# Nanobody substitutions against a C-X-C motif chemokine

The target is a C-X-C motif chemokine from Chondrichthyes.

Target sequence: MDSKLTVTVLALLALYVASTRAASIGSAGGSLRCQCVKTMSEFINPKFMKNIEIVPSGPHCSNAEIIVTLKSTNRVCLDPQAPWVKRIINRVMNGANAEGH

Starting nanobody, numbered sequentially along the chain: QVQLQESGGGLVQPGGSLRLSCAASGFSFYIFAMSWVRQAPGEGREWVSYINANGDETYYADSVKGRFTIARDNVKNTLYLLMDSLKSDDTAVYYCARAKQPDDPPDKQGPYAVWGQGTQVTVSS

This is the structural model for those sequences.
Amino acid sequence: MDSKLTVTVLALLALYVASTRAASIGSAGGSLRCQCVKTMSEFINPKFMKNIEIVPSGPHCSNAEIIVTLKSTNRVCLDPQAPWVKRIINRVMNGANAEGH
Amino acid sequence: QVQLQESGGGLVQPGGSLRLSCAASGFSFYIFAMSWVRQAPGEGREWVSYINANGDETYYADSVKGRFTIARDNVKNTLYLLMDSLKSDDTAVYYCARAKQPDDPPDKQGPYAVWGQGTQVTVSS
């Protein structure tokens, strides 16, 4: 369930982000089209996380976006370059591949 | 850079009022619970007040209950302590402190991960 949710959430988030943003002529590929304005690098213990959303870079945002929903329902963007965040990304991507059955 | 900076302290007469501010930067302020902690000369640290991340749960030490009000502005990334009916016993350096993790247990004594430099409050006649 969590692994299927993670993969499904990635696909839905790409569509959701596109549908909820006004595409603006004149600011091509700018951070204004990204969902994350700021990121944090400070470690968050996974036990406080309800969901993690990994949005790959693409035409609407040149940066990969790592968005966590906390159990308190607050959402926070993580720095994709932080070593602990990279480990989480790798675990999710490897889990998704391993679940290819 | 993760930082907390207090301001608003000063000299005030007994019965007076002050508003302390704590400016937060370098982290996602809105996901962390915050506290005010004070230290009188020659004393250990005394927890004063706590507010959860959303600002809808507040707690106070018995010594300040009814006189102090904690508040936060998650848009301005600022924590406040409104102090009324000040007494000489309230003389201390006041620190703002951030919880270690977003959903840490409600342990008012800490540990806290980030501290400010403090602002002096002096209540004297």

Every structure and every verdict on binding here comes from prediction, not measurement.

## 1. Mutant I31W+D103Y

Q: With the starting nanobody as parent, what does I31W+D103Y do?

A: It is predicted to weaken binding, so the parent stays. In the parent, I31 in CDR1 rests against target L70, N74 and V76, and D103 in CDR3 against target S72. The mutant cannot be placed reliably on the target, so its contacts are unknown, and neither substitution can be blamed alone.

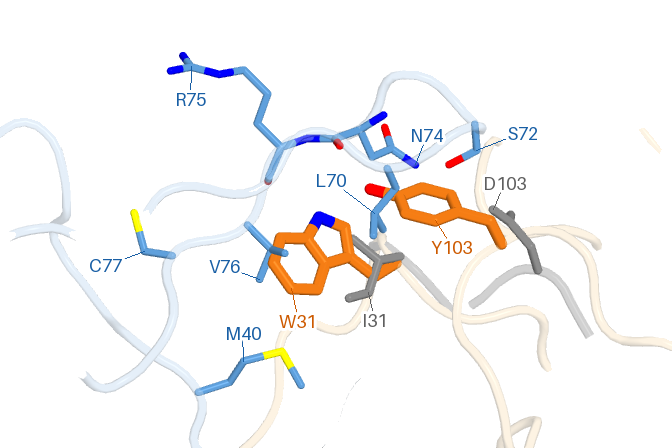
I31W+D103Y is overlaid on the parent's pose, with old side chains gray, new ones orange, and target residues, including L70, S72, N74 and V76, blue. Only one of the repeated predictions is pictured each time, with dashes for its possible hydrogen bonds; a bond that most other predictions lack is treated as absent in the text.

## 2. Mutant S28F

Q: How does S28F, a larger side chain in CDR1, fare?

A: It is predicted to stabilize the complex greatly and becomes the parent. Serine only grazes target M40 and V76, whereas phenylalanine packs against both and also reaches K38 and T39. The ring probably covers a largely nonpolar patch that serine leaves exposed.

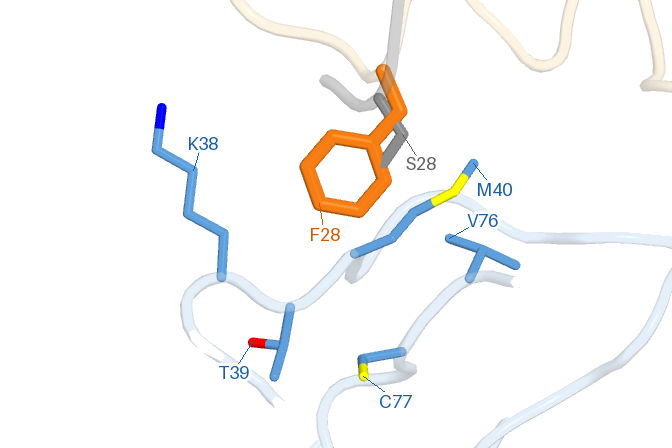
S28F is shown with target K38, T39, M40 and V76.

## 3. Mutant F27Y

Q: What follows when F27Y adds a hydroxyl to the neighboring CDR1 ring?

A: The calculation favors it, and Y27 joins F28 in the parent. Phenylalanine makes only glancing contact with target E42, while tyrosine lies against target K38. That new contact may account for the gain.

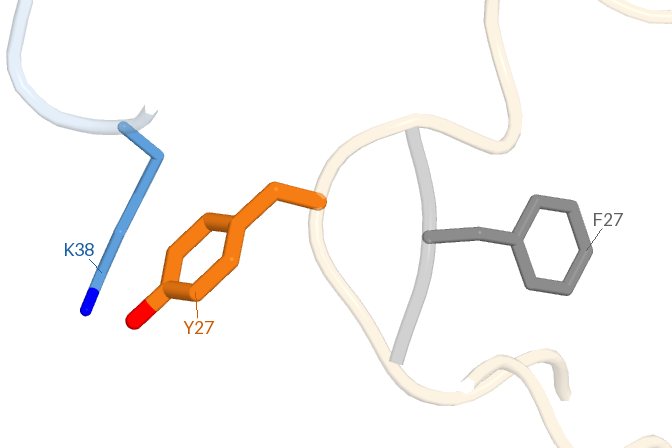
F27Y appears beside target K38, with the old binder overlaid on the new pose.

## 4. Mutant F28S

Q: With Y27 present, what is the effect of F28S?

A: The return to serine is predicted to weaken binding, and F28 stays. Serine keeps contact with target M40 but gives up K38, T39 and V76. Binder Y27 picks up target T39, M40 and V76, apparently without making up the loss. Binder F32 also leaves target M40, and binder N54 loses its hydrogen bond to the target's S72 backbone.

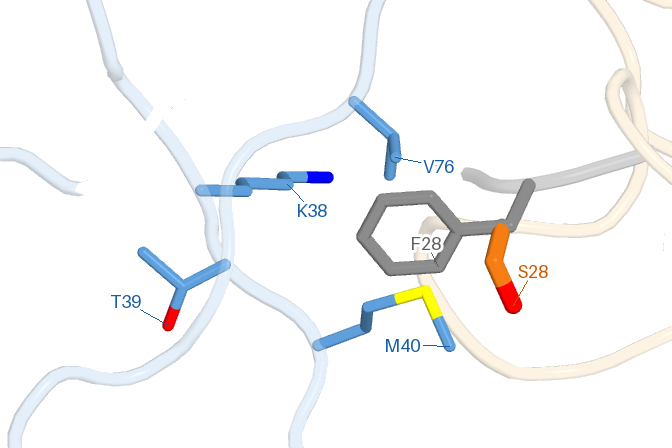
F28S is drawn with target K38, T39, M40 and V76.

## 5. Mutant F28P

Q: How does F28P compare with the parent?

A: Proline is disfavored by the calculation and is not kept. It packs against target M40 and V76 but not K38 or T39. Binder Y27 also loses target K38, and binder N54 its bond to the target's S72 backbone. Together with the serine result, this suggests that position 28 needs reach as well as nonpolar character.

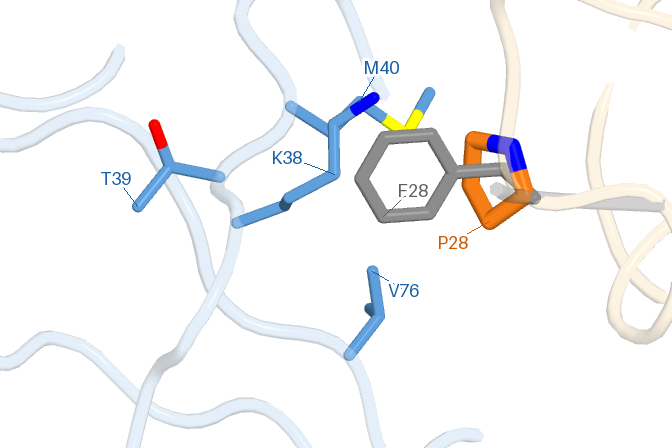
Target K38, T39, M40 and V76 are shown around F28P.

## 6. Mutant N54K

Q: What happens when N54K puts a positive charge in CDR2?

A: The substitution is predicted to destabilize the complex, so N54 remains. Asparagine hydrogen-bonds to target N74 and the backbone of S72, while lysine merely brushes S72 and T73. Binder I31 gains contact with target N74, but the lost bonds appear to matter more.

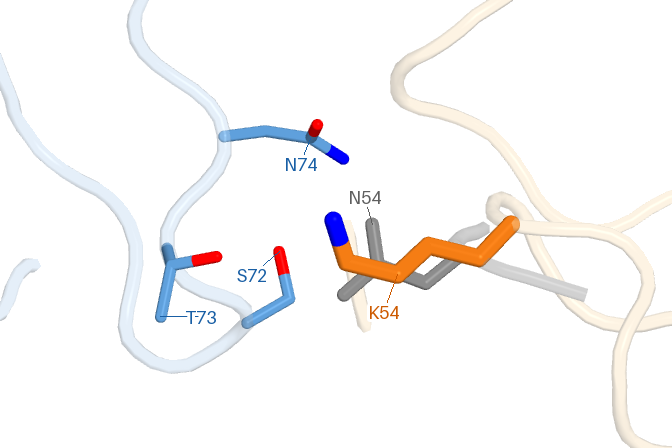
N54K is shown beside target S72, T73 and N74.

## 7. Mutant D103Q

Q: What does removing a CDR3 charge with D103Q do?

A: Predicted binding is essentially unchanged, and the parent keeps D103. Aspartate lies against target S72 and hydrogen-bonds to its side chain and backbone. Glutamine instead packs against target F48 and K71, apparently an even trade.

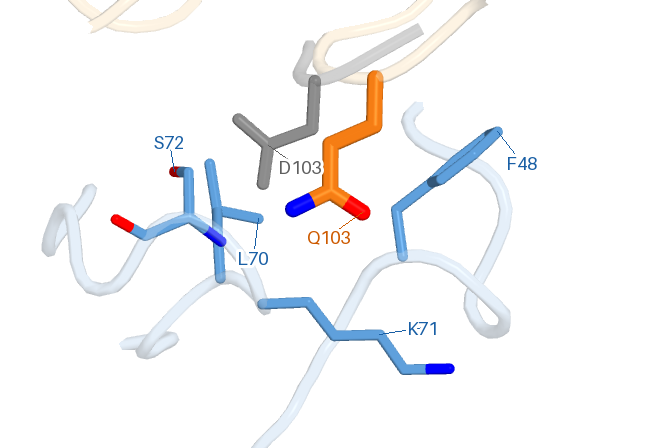
D103Q appears with target F48, L70, K71 and S72.

## 8. Mutant Y30R

Q: How does the complex respond to Y30R in CDR1?

A: Binding is predicted to weaken sharply, so Y30 stays. Tyrosine packs against target N74 and R75 and hydrogen-bonds to the R75 backbone. Arginine keeps that bond and adds one to N74, but loses the packing, although binder I31 gains contact with target N74. Hydrogen bonds alone seem insufficient here, and a positive charge near target R75 may add a penalty.

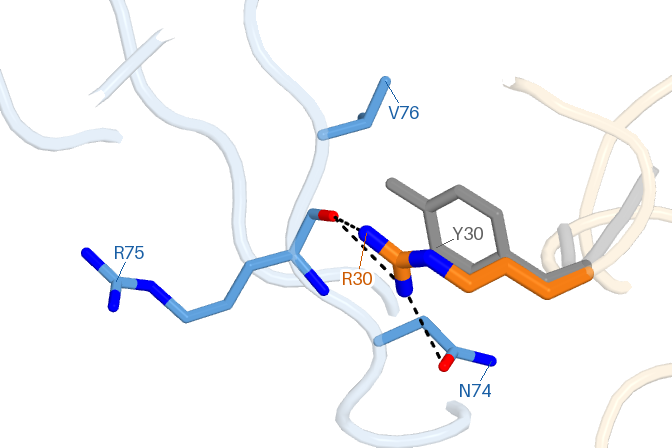
Y30R is drawn with target N74, R75 and V76.

## 9. Mutant N54S

Q: What comes of N54S, a smaller polar residue in CDR2?

A: The calculation disfavors it, and the parent stands. Asparagine's hydrogen bonds to target S72 and N74 disappear, and serine makes no lasting contact. Since lysine also loses them, the site probably depends on the length and geometry of the amide.

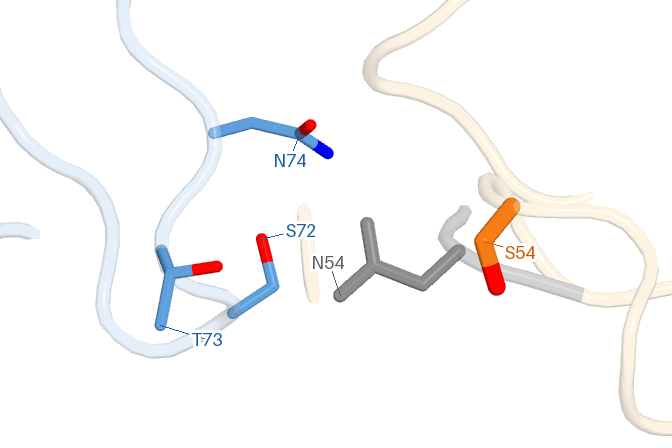
N54S is shown near target S72, T73 and N74.

## 10. Mutant I31W+N54L

Q: How does I31W+N54L, spanning CDR1 and CDR2, fare?

A: The pair is predicted to destabilize the complex severely and is dropped. The parent's I31 sits against target M40, L70 and V76, and its N54 bonds to target S72 and N74. The mutant has no trustworthy pose. Tryptophan may be too bulky, and leucine's side chain cannot hydrogen-bond, but their effects cannot be separated.

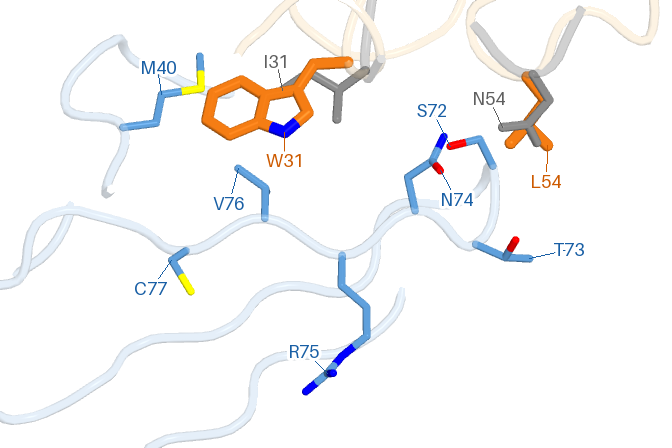
I31W+N54L is overlaid on the parent's pose near target M40, S72, N74 and V76.

## 11. Mutant F32R

Q: What does F32R, exchanging a CDR1 ring for a charge, do?

A: It is predicted to weaken binding, and F32 is retained. Packing against target M40 gives way to a salt bridge with target E42. The ion pair may not repay the lost nonpolar contact, perhaps because charged groups must shed water and binder R98 already pairs with E42.

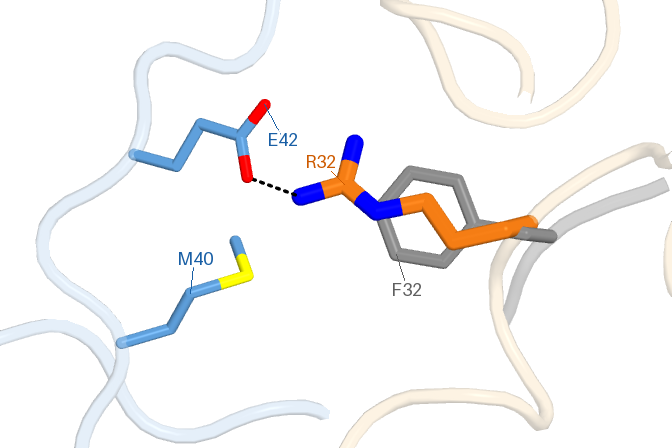
F32R appears with target M40 and E42.

## 12. Mutant A53T

Q: What is the outcome of A53T in CDR2?

A: This mutant is disfavored by the calculation and set aside. Alanine only skims target N74, and threonine forms a hydrogen bond to it. However, binder N54 loses its bonds to target S72 and N74, and binder Q101 its bond to the target's F43 backbone. The branched side chain may nudge the interface out of alignment.

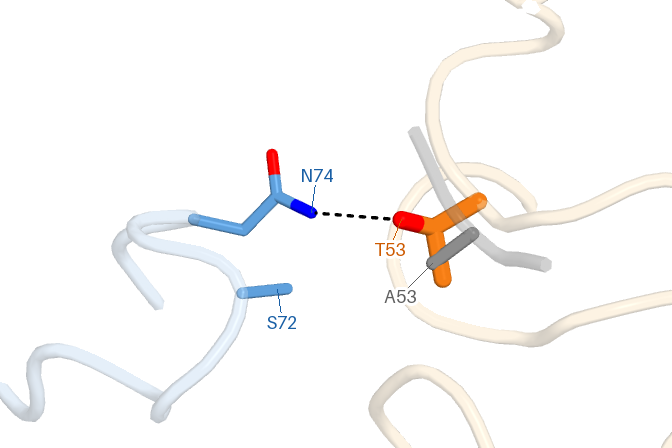
A53T is drawn beside target S72 and N74.

## 13. Mutant Y30F

Q: What happens when Y30F removes a hydroxyl from CDR1?

A: The calculation strongly disfavors it, so tyrosine stays. Phenylalanine still rests on target N74 but loses both the packing against R75 and the hydrogen bond to its backbone. Read alongside Y30R, this suggests that the position needs ring and hydroxyl together.

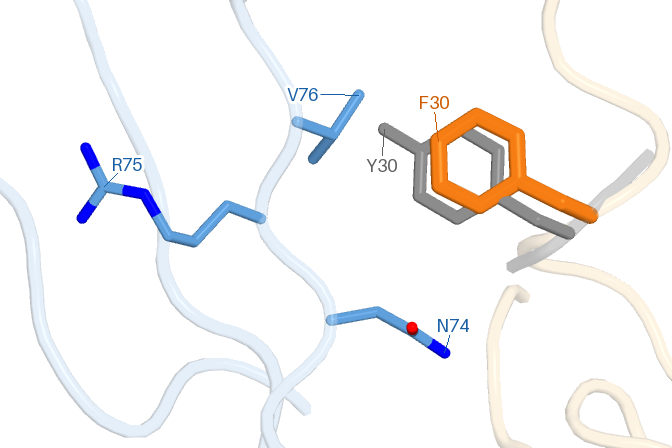
Y30F is shown with target N74, R75 and V76.

## 14. Mutant Y27E

Q: How does Y27E, an acidic residue in CDR1, compare with the parent?

A: The calculation finds little difference, and Y27 is kept. Glutamate packs against target K38 as tyrosine does, with no salt bridge evident. Contact with that lysine seems to matter more than having an aromatic ring.

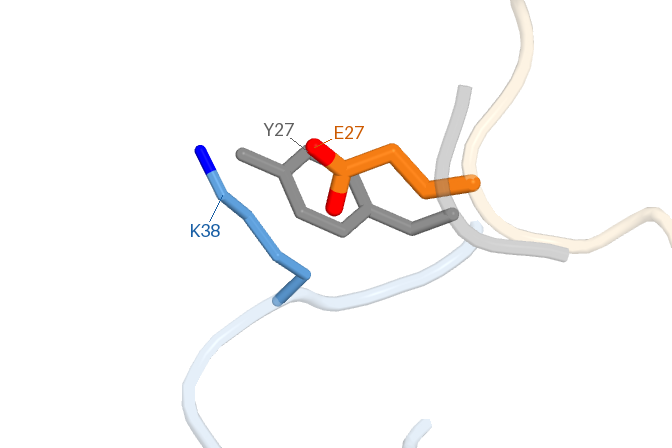
Y27E appears next to target K38.

## 15. Mutant I31K+D103G

Q: What does I31K+D103G do across CDR1 and CDR3?

A: It is predicted to weaken binding greatly and is not carried forward. In the parent, I31 contacts target M40, L70 and V76, and D103 bonds to target S72. No dependable pose shows what replaces these contacts. Lysine could be costly on a nonpolar patch and glycine could loosen CDR3, but neither is tested alone.

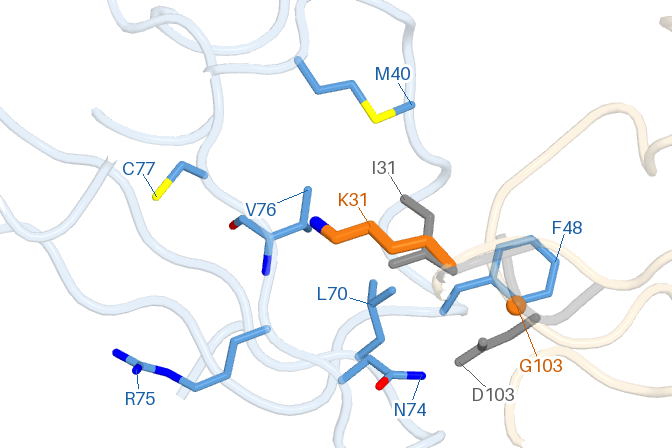
I31K+D103G is overlaid on the parent's pose with target M40, F48, L70 and V76.

## 16. Mutant F28S+N52S

Q: What results from F28S+N52S, in CDR1 and CDR2?

A: The combination is predicted to destabilize the complex, leaving the parent in place. Binder position 52 has no stable target contact before or after. The rest repeats F28S alone: serine retains only target M40, binder Y27 takes up target T39, M40 and V76, and binder F32 and N54 lose target M40 and S72, respectively. F28S is therefore the likely cause.

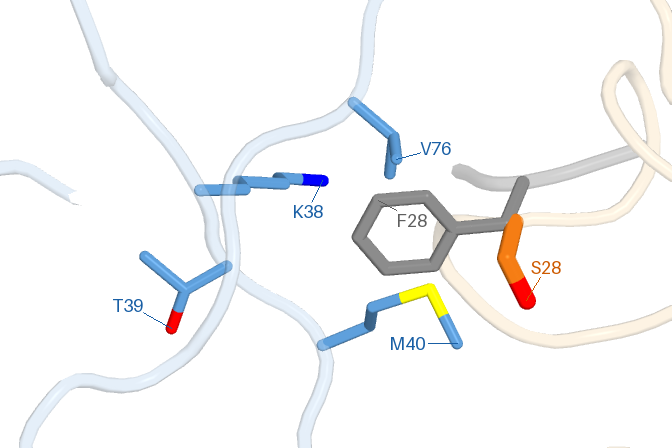
The F28S substitution is shown with target K38, T39, M40 and V76.

## 17. Mutant Y27W+P102Y

Q: How does Y27W+P102Y, enlarging residues in CDR1 and CDR3, fare?

A: It is heavily disfavored by the calculation and discarded. The parent's Y27 lies against target K38 and its P102 against target I44. The mutant's placement is too uncertain for contacts to explain the result. Added bulk or a reshaped CDR3 could contribute.

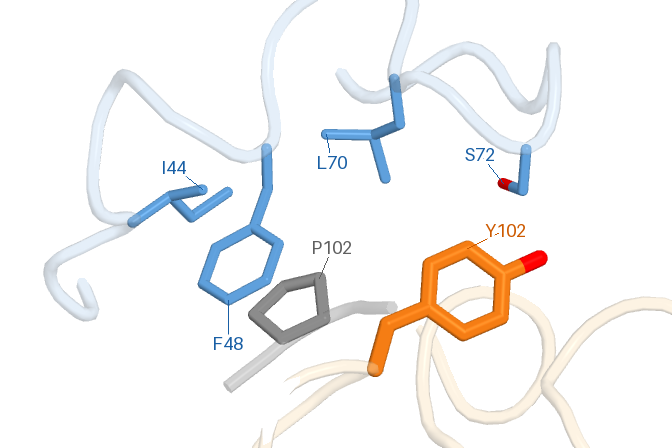
P102Y is overlaid on the parent's pose near target I44, F48, L70 and S72.

## 18. Mutant A53S+P111N

Q: What is the effect of A53S+P111N, in CDR2 and CDR3?

A: The pair is predicted to strengthen binding, and both substitutions enter the parent. Alanine grazes target N74, serine grazes S72 and N74, and binder position 111 makes no persistent contact in either form. Elsewhere, the backbone of binder Y30 gains a hydrogen bond to target N74 and binder P102 gains packing against target F48, while binder D103 loses its hold on target S72. The benefit may be indirect, and neither substitution can be credited alone.

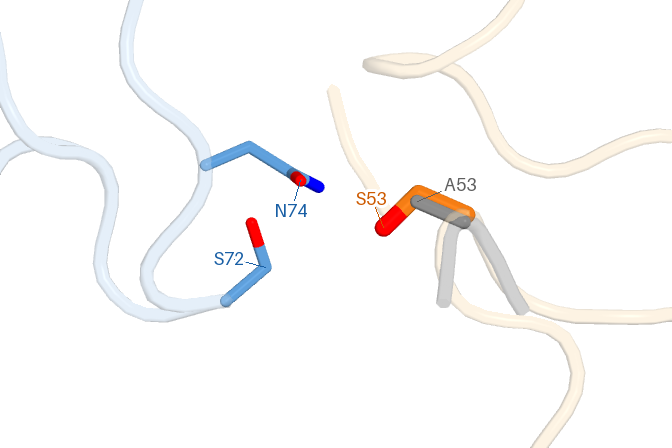
A53S is drawn with target S72 and N74.

## What this target wants from a binder

The best design overall is F27Y+S28F+A53S+P111N, which has a confidently modelled interface and is predicted to bind far more strongly than the start.

Final sequence: QVQLQESGGGLVQPGGSLRLSCAASGYFFYIFAMSWVRQAPGEGREWVSYINSNGDETYYADSVKGRFTIARDNVKNTLYLLMDSLKSDDTAVYYCARAKQPDDPPDKQGNYAVWGQGTQVTVSS

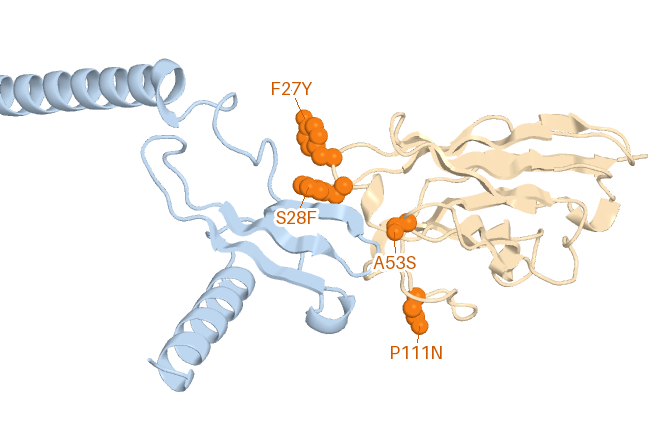
The whole final complex is shown with the target pale blue, the binder pale orange, and side chains that differ from the start as orange spheres.

The predictions favor a CDR1 that covers the target's surface around M40, L70 and V76 with nonpolar side chains: phenylalanine at binder positions 28 and 32, and isoleucine at 31, though 31 is varied only in double mutants. Position 30 does best with tyrosine, which combines ring packing with a bond to the target's R75 backbone. Position 27 accepts tyrosine or glutamate against target K38.

In CDR2, the calculation prefers asparagine at 54, bonding to target S72 and N74, beside a small, unbranched residue at 53. In CDR3, R98 pairs with target E42, Q101 bonds to the target backbone at F43 and N45, and P102 packs against target I44, F48 and L70. None of these CDR3 residues is varied alone, so their importance is inferred from the model. Binder position 103 tolerates glutamine.

The predictions argue against shrinking position 28, removing the ring or hydroxyl at 30, and giving up the amide at 54. They also disfavor the combinations that put tryptophan or lysine at 31 or tyrosine at 102, and any of the tested trades in which a new hydrogen bond or salt bridge costs CDR1 packing or the bonds made by N54.